# Fitting a Nanobody to the Helical Face of ParE

The surface to be covered is mostly helix: a greasy strip of leucine, alanine and tyrosine, flanked by acidic side chains, with one basic residue and a strand edge close by. It belongs to ParE from Brevundimonas, a plasmid stabilization protein of the family known as the toxin half of toxin-antitoxin pairs.

Target, ParE: MKVRLSAQARTDLLGHIAWLDDRSPSAADRAEAAIYLAIDLLTLFPLSGSSCADSTRQFPVRFGRDGYVLRYQVMPDHLLVRRIFHSRQERD

The binder is a nanobody, a single antibody domain that reaches its target through three loops, CDR1 to CDR3. Both chains are numbered sequentially as shown, not by an antibody scheme.

Starting binder: EVQLVESGGGLVQAGGSLGLSCSASGLISSNPIMGWYRQAPGKQREFVARIFGDFLRRYADTVKGRFTISRDNAKNTVYLQMNSLKPEDTAVYYCSSDSLLQGEYWGQGTLVTVSS

Co-folded model of the target and the binder:
């Protein structure tokens, strides 16, 4: 199954990586890899995330204390990553 | 079992070009992280390039603009095009794959020697 990132998900990713890279380049590399490894797993097991509204799903990515949450949608021929949140972003 | 086999290494003069390839077998994952690392004598193995999916590429600063990573998913093959080679690019180059389902694997390495 192919993978696609929405424009916002690409922006999310770059922002998270840049934030980490300013503090620890090695942590930024490991976080990026952790996100990709989770996306790859979801292309094999697309229903592994929890159901959300709007036909989307969420999948946690463990990384350090906090981690990330992938918001994604299963399309007929690809997995669309809609958002990549830091695990505490959804708690306004 | 994942197996990675590098090819294309050899002797090349400074300023020259060389293409490496890595043939992968035994991959279950559709989108493993594929990459190239290198190790010069007496030094630690260092990151060169990696690719995820068809479009997410990252390069070490020392090779950016000179090296290009690509992949052919139909053949499970990853390539590294190395241009404008310098003596400091001399190293054993290793192909890698990583996925949550199968873990990290490395090839045997291919030697690239860049003479001045």
């Amino acid at each position: 199954m192919k993978v696609r990132l929405s424009a916002q998900a690409r922006t999310d990713l770059l922002g998270h990586i840049a934030w980490l890279d300013d503090r620890s380049p090695s942590a930024a590399d490991r976080a990026e890899a952790a996100i990709y490894l989770a996306i790859d797993l979801l292309t094999l097991f697309p229903l592994s995330g929890s159901s959300c509204a709007d036909s989307t799903r969420q999948f946690p990515v463990r990384f350090g204390r906090d981690g990330y949450v992938l918001r994604y949608q299963v399309m007929p021929d690809h997995l669309l990553v809609r958002r990549i949140f830091h695990s505490r972003q959804e708690r306004d | 079992e994942v197996q990675l086999v590098e090819s294309g290494g050899g002797l090349v003069q400074a300023g020259g070009s060389l293409g490496l390839s890595c043939s992968a077998s035994g991959l279950i994952s559709s989108n493993p992280i594929m990459g190239w690392y290198r190790q010069a004598p007496g030094k630690q193995r260092e990151f060169v390039a990696r690719i995820f999916g068809d479009f997410l590429r990252r390069y070490a600063d020392t090779v950016k603009g000179r090296f290009t990573i690509s992949r052919d998913n139909a053949k499970n093959t990853v390539y590294l095009q190395m241009n404008s080679l310098k003596p400091e690019d001399t190293a054993v180059y290793y192909c890698s794959s990583d996925s949550l389902l199968q873990g990290e694997y490395w090839g045997q390495g291919t030697l690239v020697t860049v003479s001045s």

On the target, Ala33, Tyr36, Leu37, Leu41 and Leu44 form the greasy strip, Glu32 and Asp40 supply negative charge, and Arg10 is the basic residue. In the starting model, the binder's Ile33 and Phe52 cover the middle of the strip, while Ser29 and Asn31 make hydrogen bonds at its edge.

Structures and outcomes alike are computed: each verdict is a predicted change in binding, and nobody has measured one. Each mutant is compared with the reference, the best design so far.

## 1. Arg58 to Lys, Asp98 to Arg, Leu100 to Val

Arg58, in CDR2, forms a salt bridge with the target's Glu32. In CDR3, Asp98 rests on Leu37, and Leu100 covers Leu37 and Leu41.

The outcome of this triple swap for engagement of the target is a predicted improvement, and the mutant becomes the reference. Lys58 now pairs with both Asp29 and Glu32. Arg98 stays on Leu37, while Val100 sits against Asp40 and Leu41 and gains a backbone hydrogen bond to Asp40. Asn31 gives up its own backbone bond there. Lysine's charge suits two acids, a plausible factor, but three swaps share the result.

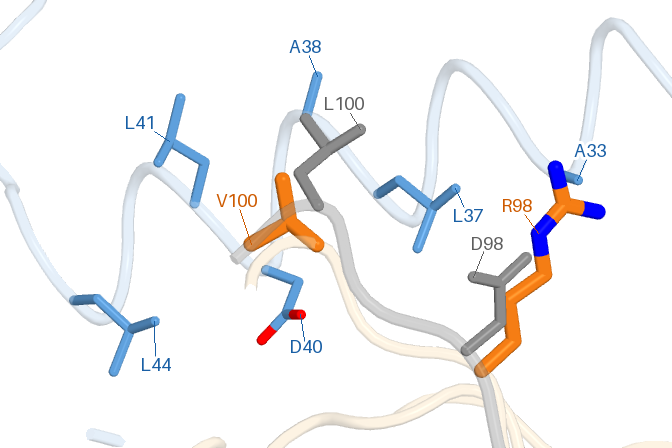
Asp98 to Arg and Leu100 to Val near target residues Leu37, Asp40 and Leu41; old side chains are gray, new ones orange, and the target's residues blue. Each close-up shows one of several predicted models, with close polar atoms joined by dashes; the discussion ignores those that don't recur across predictions.

## 2. Ser29 to Thr, Asn31 to Tyr, Val100 to Leu

In CDR1, Ser29 hydrogen-bonds to Asp40, and the Asn31 side chain bonds to the backbone of Met1 and to Thr43. The third swap returns position 100 to its original leucine.

This variant, scored against the target, shows a predicted loss in affinity, so the reference stands. Thr29 keeps the bond to Asp40. Tyr31 lies against Lys2, Val3 and Thr43 but has lost both side-chain hydrogen bonds, and Leu100 lacks valine's backbone bond to Asp40. Those lost polar contacts may matter, though the model cannot say which swap costs most.

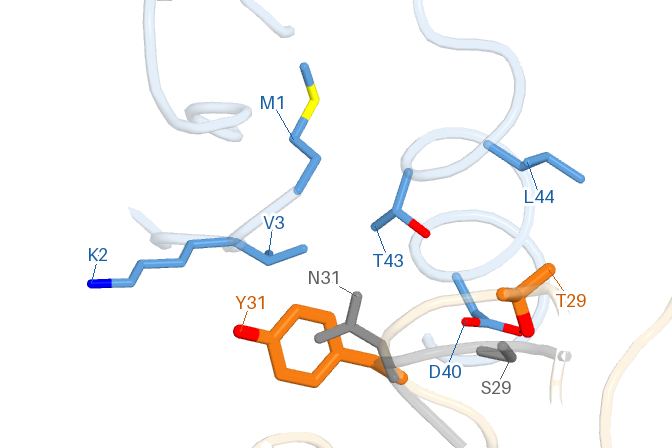
Ser29 to Thr and Asn31 to Tyr, with target residues Met1, Val3, Asp40 and Thr43.

## 3. Val100 to Ile

Val100 touches Asp40 and Leu41 and holds its backbone bond to Asp40. Isoleucine adds a little more greasy bulk.

Relative to the reference, this swap does not noticeably alter the predicted association with the target, and Val100 is kept. Ile100 repeats every contact valine made. The two side chains are alike in shape and polarity, which probably explains the tie.

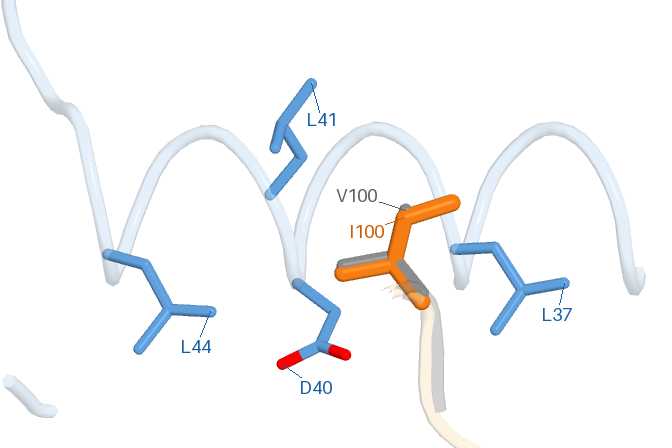
Val100 to Ile beside target residues Leu37, Asp40 and Leu41.

## 4. Lys58 to Arg

Lys58 bridges Asp29 and Glu32. This swap restores the original arginine on its own, leaving the CDR3 changes in place.

The binder's predicted grip on the target is loosened, and Lys58 stays in the reference. Arg58 keeps its salt bridge with Glu32 but loses the one with Asp29. Charge is unchanged, so the missing second partner is the likelier reason. This mutant also isolates position 58: in this setting, lysine is predicted to be the better choice.

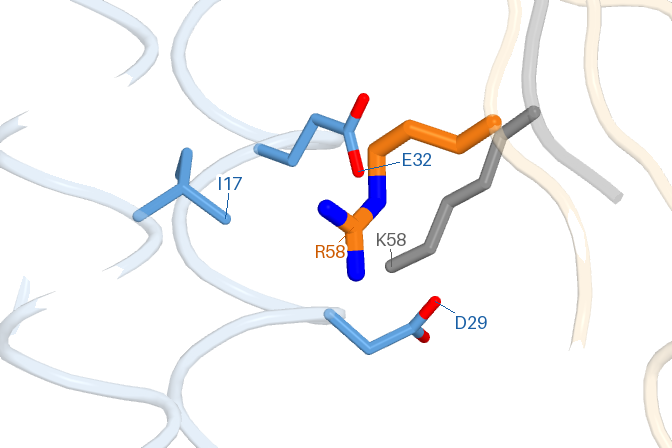
Lys58 to Arg facing target residues Asp29 and Glu32.

## 5. Ser99 to Val

Ser99, in CDR3, only grazes Leu37 and Asp40. Valine trades its small polar side chain for a greasy one.

The outcome for engagement of the target is a large predicted loss, and Ser99 stays. Val99 grazes the same two residues. Nearby, Leu101 loses contact with Leu44 while Ser29 gains it. Changes this small do not explain so large an effect, and the cause remains open.

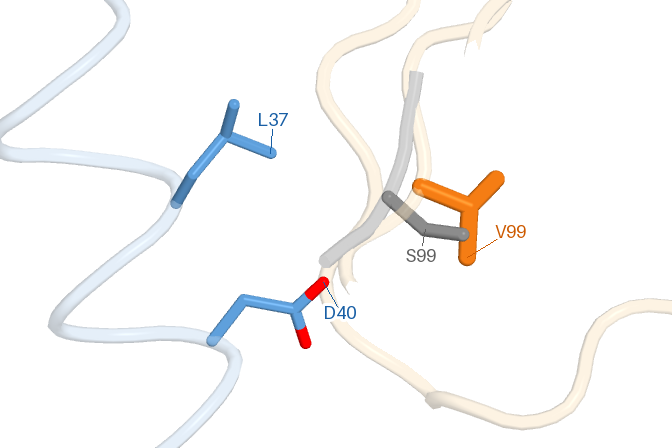
Ser99 to Val near target residues Leu37 and Asp40.

## 6. Phe52 to Ser, Ser99 to Arg

Phe52, in CDR2, lies over Tyr36 and Ile39. Ser99 again makes only light contact with Leu37 and Asp40.

This variant, scored against the target, shows a predicted loss in affinity; neither swap is kept. The whole binder shifts in the model. Ser52 hydrogen-bonds to Glu32 and still touches Tyr36, but Ile39 is uncovered. Asn31 also loses its bonds to Met1 and Thr43, while Asp54 gains a salt bridge with Arg10. Serine offers less greasy surface than phenylalanine, one possible reason, but the result belongs to the pair.

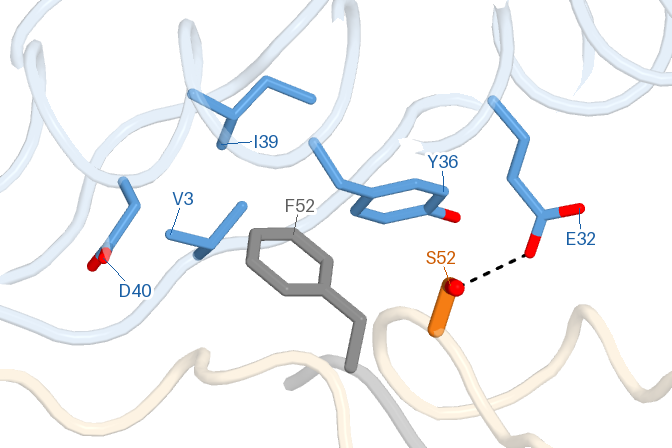
Phe52 to Ser, with target residues Glu32, Tyr36 and Ile39.

## 7. Phe52 to Tyr, Leu56 to Tyr

Phe52 covers Tyr36 and Ile39, and its CDR2 neighbor Leu56 touches Leu5 and Tyr36. Both become tyrosine, a ring with a polar tip.

Relative to the reference, the pair strongly weakens the predicted association with the target, and both original residues stay. Tyr52 and Tyr56 crowd onto Glu32 and Tyr36, and Tyr56 hydrogen-bonds to Glu32. Meanwhile Arg50 loses its salt bridge with Glu32. With contacts both won and lost, the model does not settle why the drop is so large.

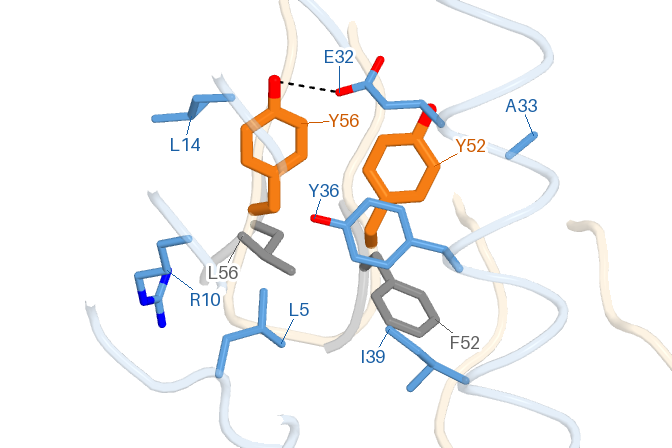
Phe52 to Tyr and Leu56 to Tyr around target residues Leu5, Glu32 and Tyr36.

## 8. Ser29 to Val

Ser29 hydrogen-bonds to Asp40. Valine is of modest size too, but its side chain is purely greasy.

The binder's predicted grip on the target is greatly loosened, and Ser29 stays. Val29 touches Leu44 instead, and Val100 also loses its backbone bond to Asp40. Valine's side chain cannot hydrogen-bond to a charged acid, which is a likely reason for the drop.

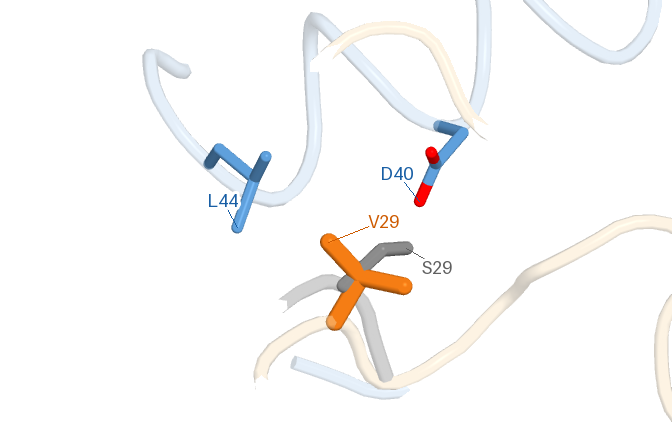
Ser29 to Val beside target residues Asp40 and Leu44.

## 9. Leu56 to Ser

Leu56 rests on Leu5 and Tyr36. Serine is smaller and polar.

The outcome for engagement of the target is a predicted improvement, and Ser56 enters the reference. It hydrogen-bonds to Tyr36, while Asp54 moves against Leu5 and forms a salt bridge with Arg10. Arg50 gives up its bridge to Glu32, and Phe55 leaves Arg10. A small polar side chain appears to suit this spot beside Tyr36.

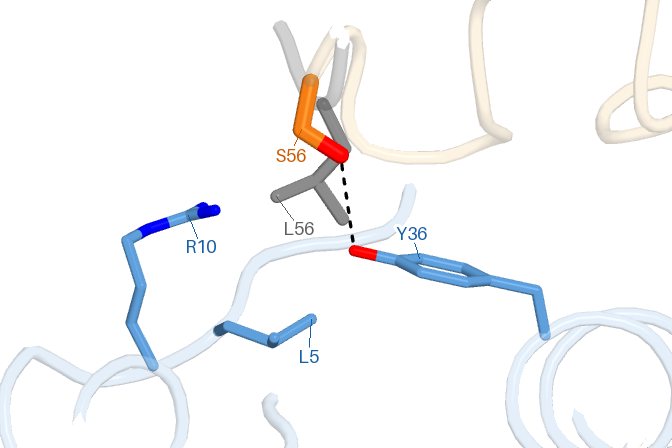
Leu56 to Ser near target residues Leu5, Arg10 and Tyr36.

## 10. Ile33 to Trp, Lys58 to Thr

Ile33, in CDR1, fills the greasy ground between Ala33, Tyr36 and Leu37. Lys58 bridges Asp29 and Glu32.

This variant, scored against the target, shows a large predicted loss in affinity, and the reference is unchanged. The model does not settle on a trustworthy arrangement, so there are no new contacts to read. Tryptophan is much bulkier than isoleucine, and threonine carries no charge for the acids; either could contribute.

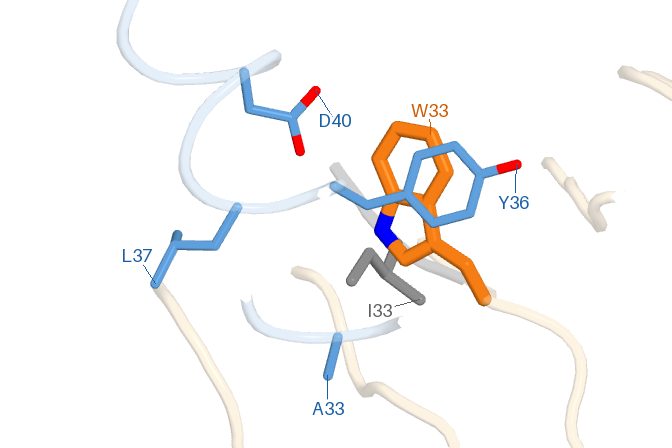
Ile33 to Trp among target residues Ala33, Tyr36 and Leu37.

## 11. Ile33 to Val, Phe52 to Val, Asp54 to Asn

Ile33 holds the same greasy ground, and Phe52 now lies against Glu32 and Tyr36. Asp54 touches Leu5, pairs with Arg10 and hydrogen-bonds to Tyr36.

Relative to the reference, this triple swap strongly weakens the predicted association with the target, and none of it is kept. Again no dependable placement emerges. The swaps remove greasy bulk twice and a negative charge once, but their separate costs cannot be told apart.

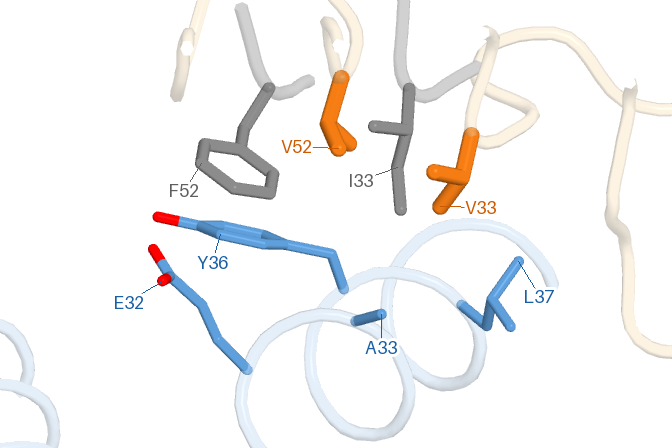
Ile33 to Val and Phe52 to Val near target residues Glu32, Ala33, Tyr36 and Leu37.

## 12. Phe52 to Tyr, Gly53 to Ala

Phe52 lies against Glu32 and Tyr36. Gly53, beside it, has no side chain and just brushes Val3 and Tyr36.

The binder's predicted grip on the target is kept about as it was, so the reference stays put. Tyr52 makes the same contacts as phenylalanine, and Ala53 settles on Val3. Elsewhere, Arg50 gains a salt bridge with Asp29, while Val100 loses its backbone bond to Asp40. These gains and losses may offset one another.

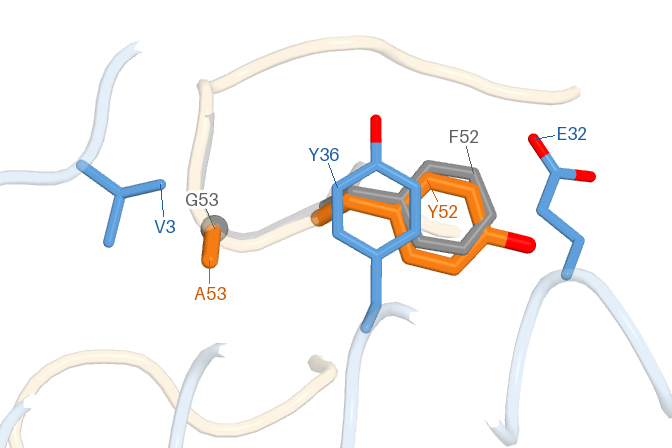
Phe52 to Tyr and Gly53 to Ala, with target residues Val3, Glu32 and Tyr36.

## 13. Asp54 to Val

Asp54 pairs with Arg10, hydrogen-bonds to Tyr36 and touches Leu5. Valine removes the charge and adds a branched greasy side chain.

The outcome for engagement of the target is a predicted loss, and Asp54 stays. Val54 makes no lasting contact with the target, although Arg50 gains a salt bridge with Asp29. The model shows what disappears, but not how much each lost contact counts.

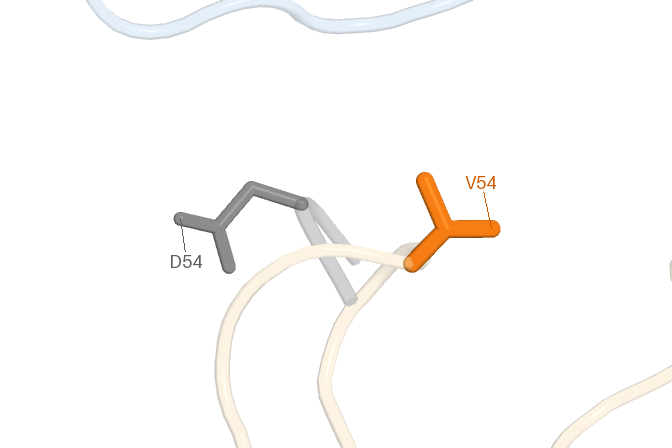
Asp54 to Val, with the old binder laid onto the new pose; no target residue is close enough to be drawn.

## 14. Asp54 to Ala

The same aspartate, with the same three partners, now becomes alanine, which is uncharged and smaller than valine.

This variant, scored against the target, shows about the same predicted affinity, and Asp54 is kept. Ala54 also has no lasting contact. Arg50 regains its bridge to Glu32, while Lys58 loses its own. Since alanine gives up the same contacts as valine without a penalty, their loss alone cannot explain the previous result; valine's extra bulk may be part of it.

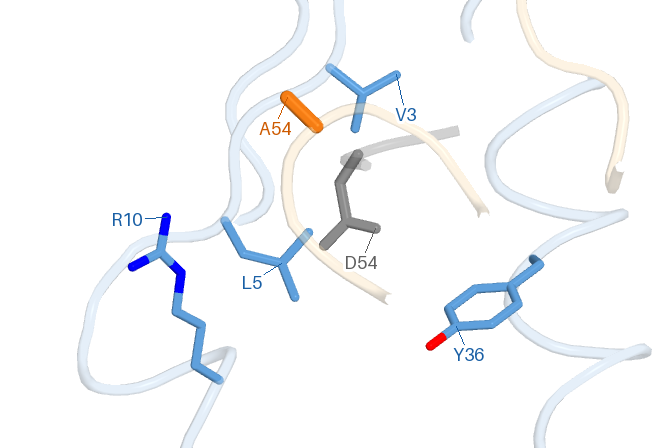
Asp54 to Ala near target residues Leu5, Arg10 and Tyr36.

## 15. Gly53 to Ala, Val100 to Ala

Gly53 brushes Val3 and Tyr36. Val100 touches Asp40 and Leu41 and makes a backbone bond to Asp40.

Relative to the reference, this pair strengthens the predicted association with the target, and both alanines are carried forward. Ala53 settles on Val3, Ala100 keeps all of valine's contacts, and Ile28 reaches Leu44. Small side chains seem to fit both places, though the gain cannot be divided between them.

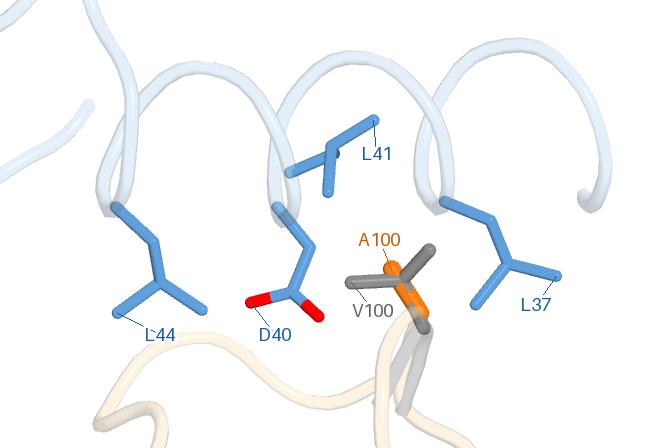
Val100 to Ala beside target residues Leu37, Asp40 and Leu41.

## 16. Asn31 to Arg, Ile33 to Val, Asp54 to Ile

Asn31 bonds to the backbone of Met1 and to Thr43, Ile33 covers Ala33, Tyr36 and Leu37, and Asp54 meets Leu5, Arg10 and Tyr36.

The binder's predicted grip on the target is greatly loosened, and all three original residues stay. The model finds no reliable arrangement, so the contacts offer no explanation, and the swaps cannot be judged separately.

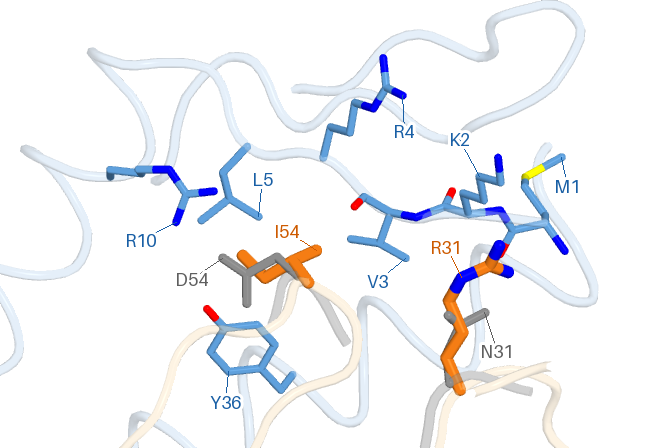
Asn31 to Arg and Asp54 to Ile, laid onto the earlier design's pose, with target residues Met1, Arg10 and Tyr36.

## The design that emerges

The best design is mutant 15, predicted to bind far better than the start. It carries Ala53, Ser56, Lys58, Arg98 and Ala100.

Final binder: EVQLVESGGGLVQAGGSLGLSCSASGLISSNPIMGWYRQAPGKQREFVARIFADFSRKYADTVKGRFTISRDNAKNTVYLQMNSLKPEDTAVYYCSSRSALQGEYWGQGTLVTVSS

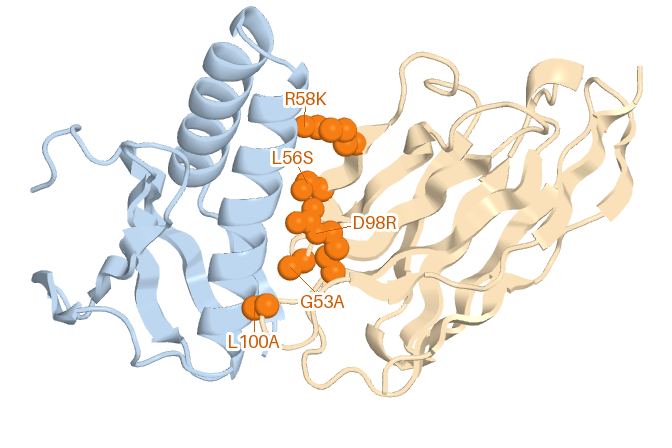
The whole final complex, with the target pale blue, the binder pale orange, and side chains that differ from the start as orange spheres.

## What this target wants from a binder

The predictions favor a greasy center with polar edges. Ile33 covers Ala33, Tyr36 and Leu37; valine and tryptophan there appear only in mutants that fare far worse, always in company. Position 52 favors an aromatic ring: tyrosine can match phenylalanine, but not alongside Tyr56, and serine and valine appear only in losing combinations.

At the edges, Ser29 should keep its hydrogen bond to Asp40, and Asn31 is best left alone, though its replacements were never tested singly. Lysine is favored over arginine at 58, where it meets Asp29 and Glu32. Arg98 arrived within a successful trio, so its own value is unknown.

Small side chains are favored at 53, 56 and 100, with serine at 56 the clearest case because it was tested alone. At 54, aspartate or alanine is predicted to serve, but valine is not. Ser99 deserves caution: valine there is predicted to be very costly, for reasons the contacts do not reveal.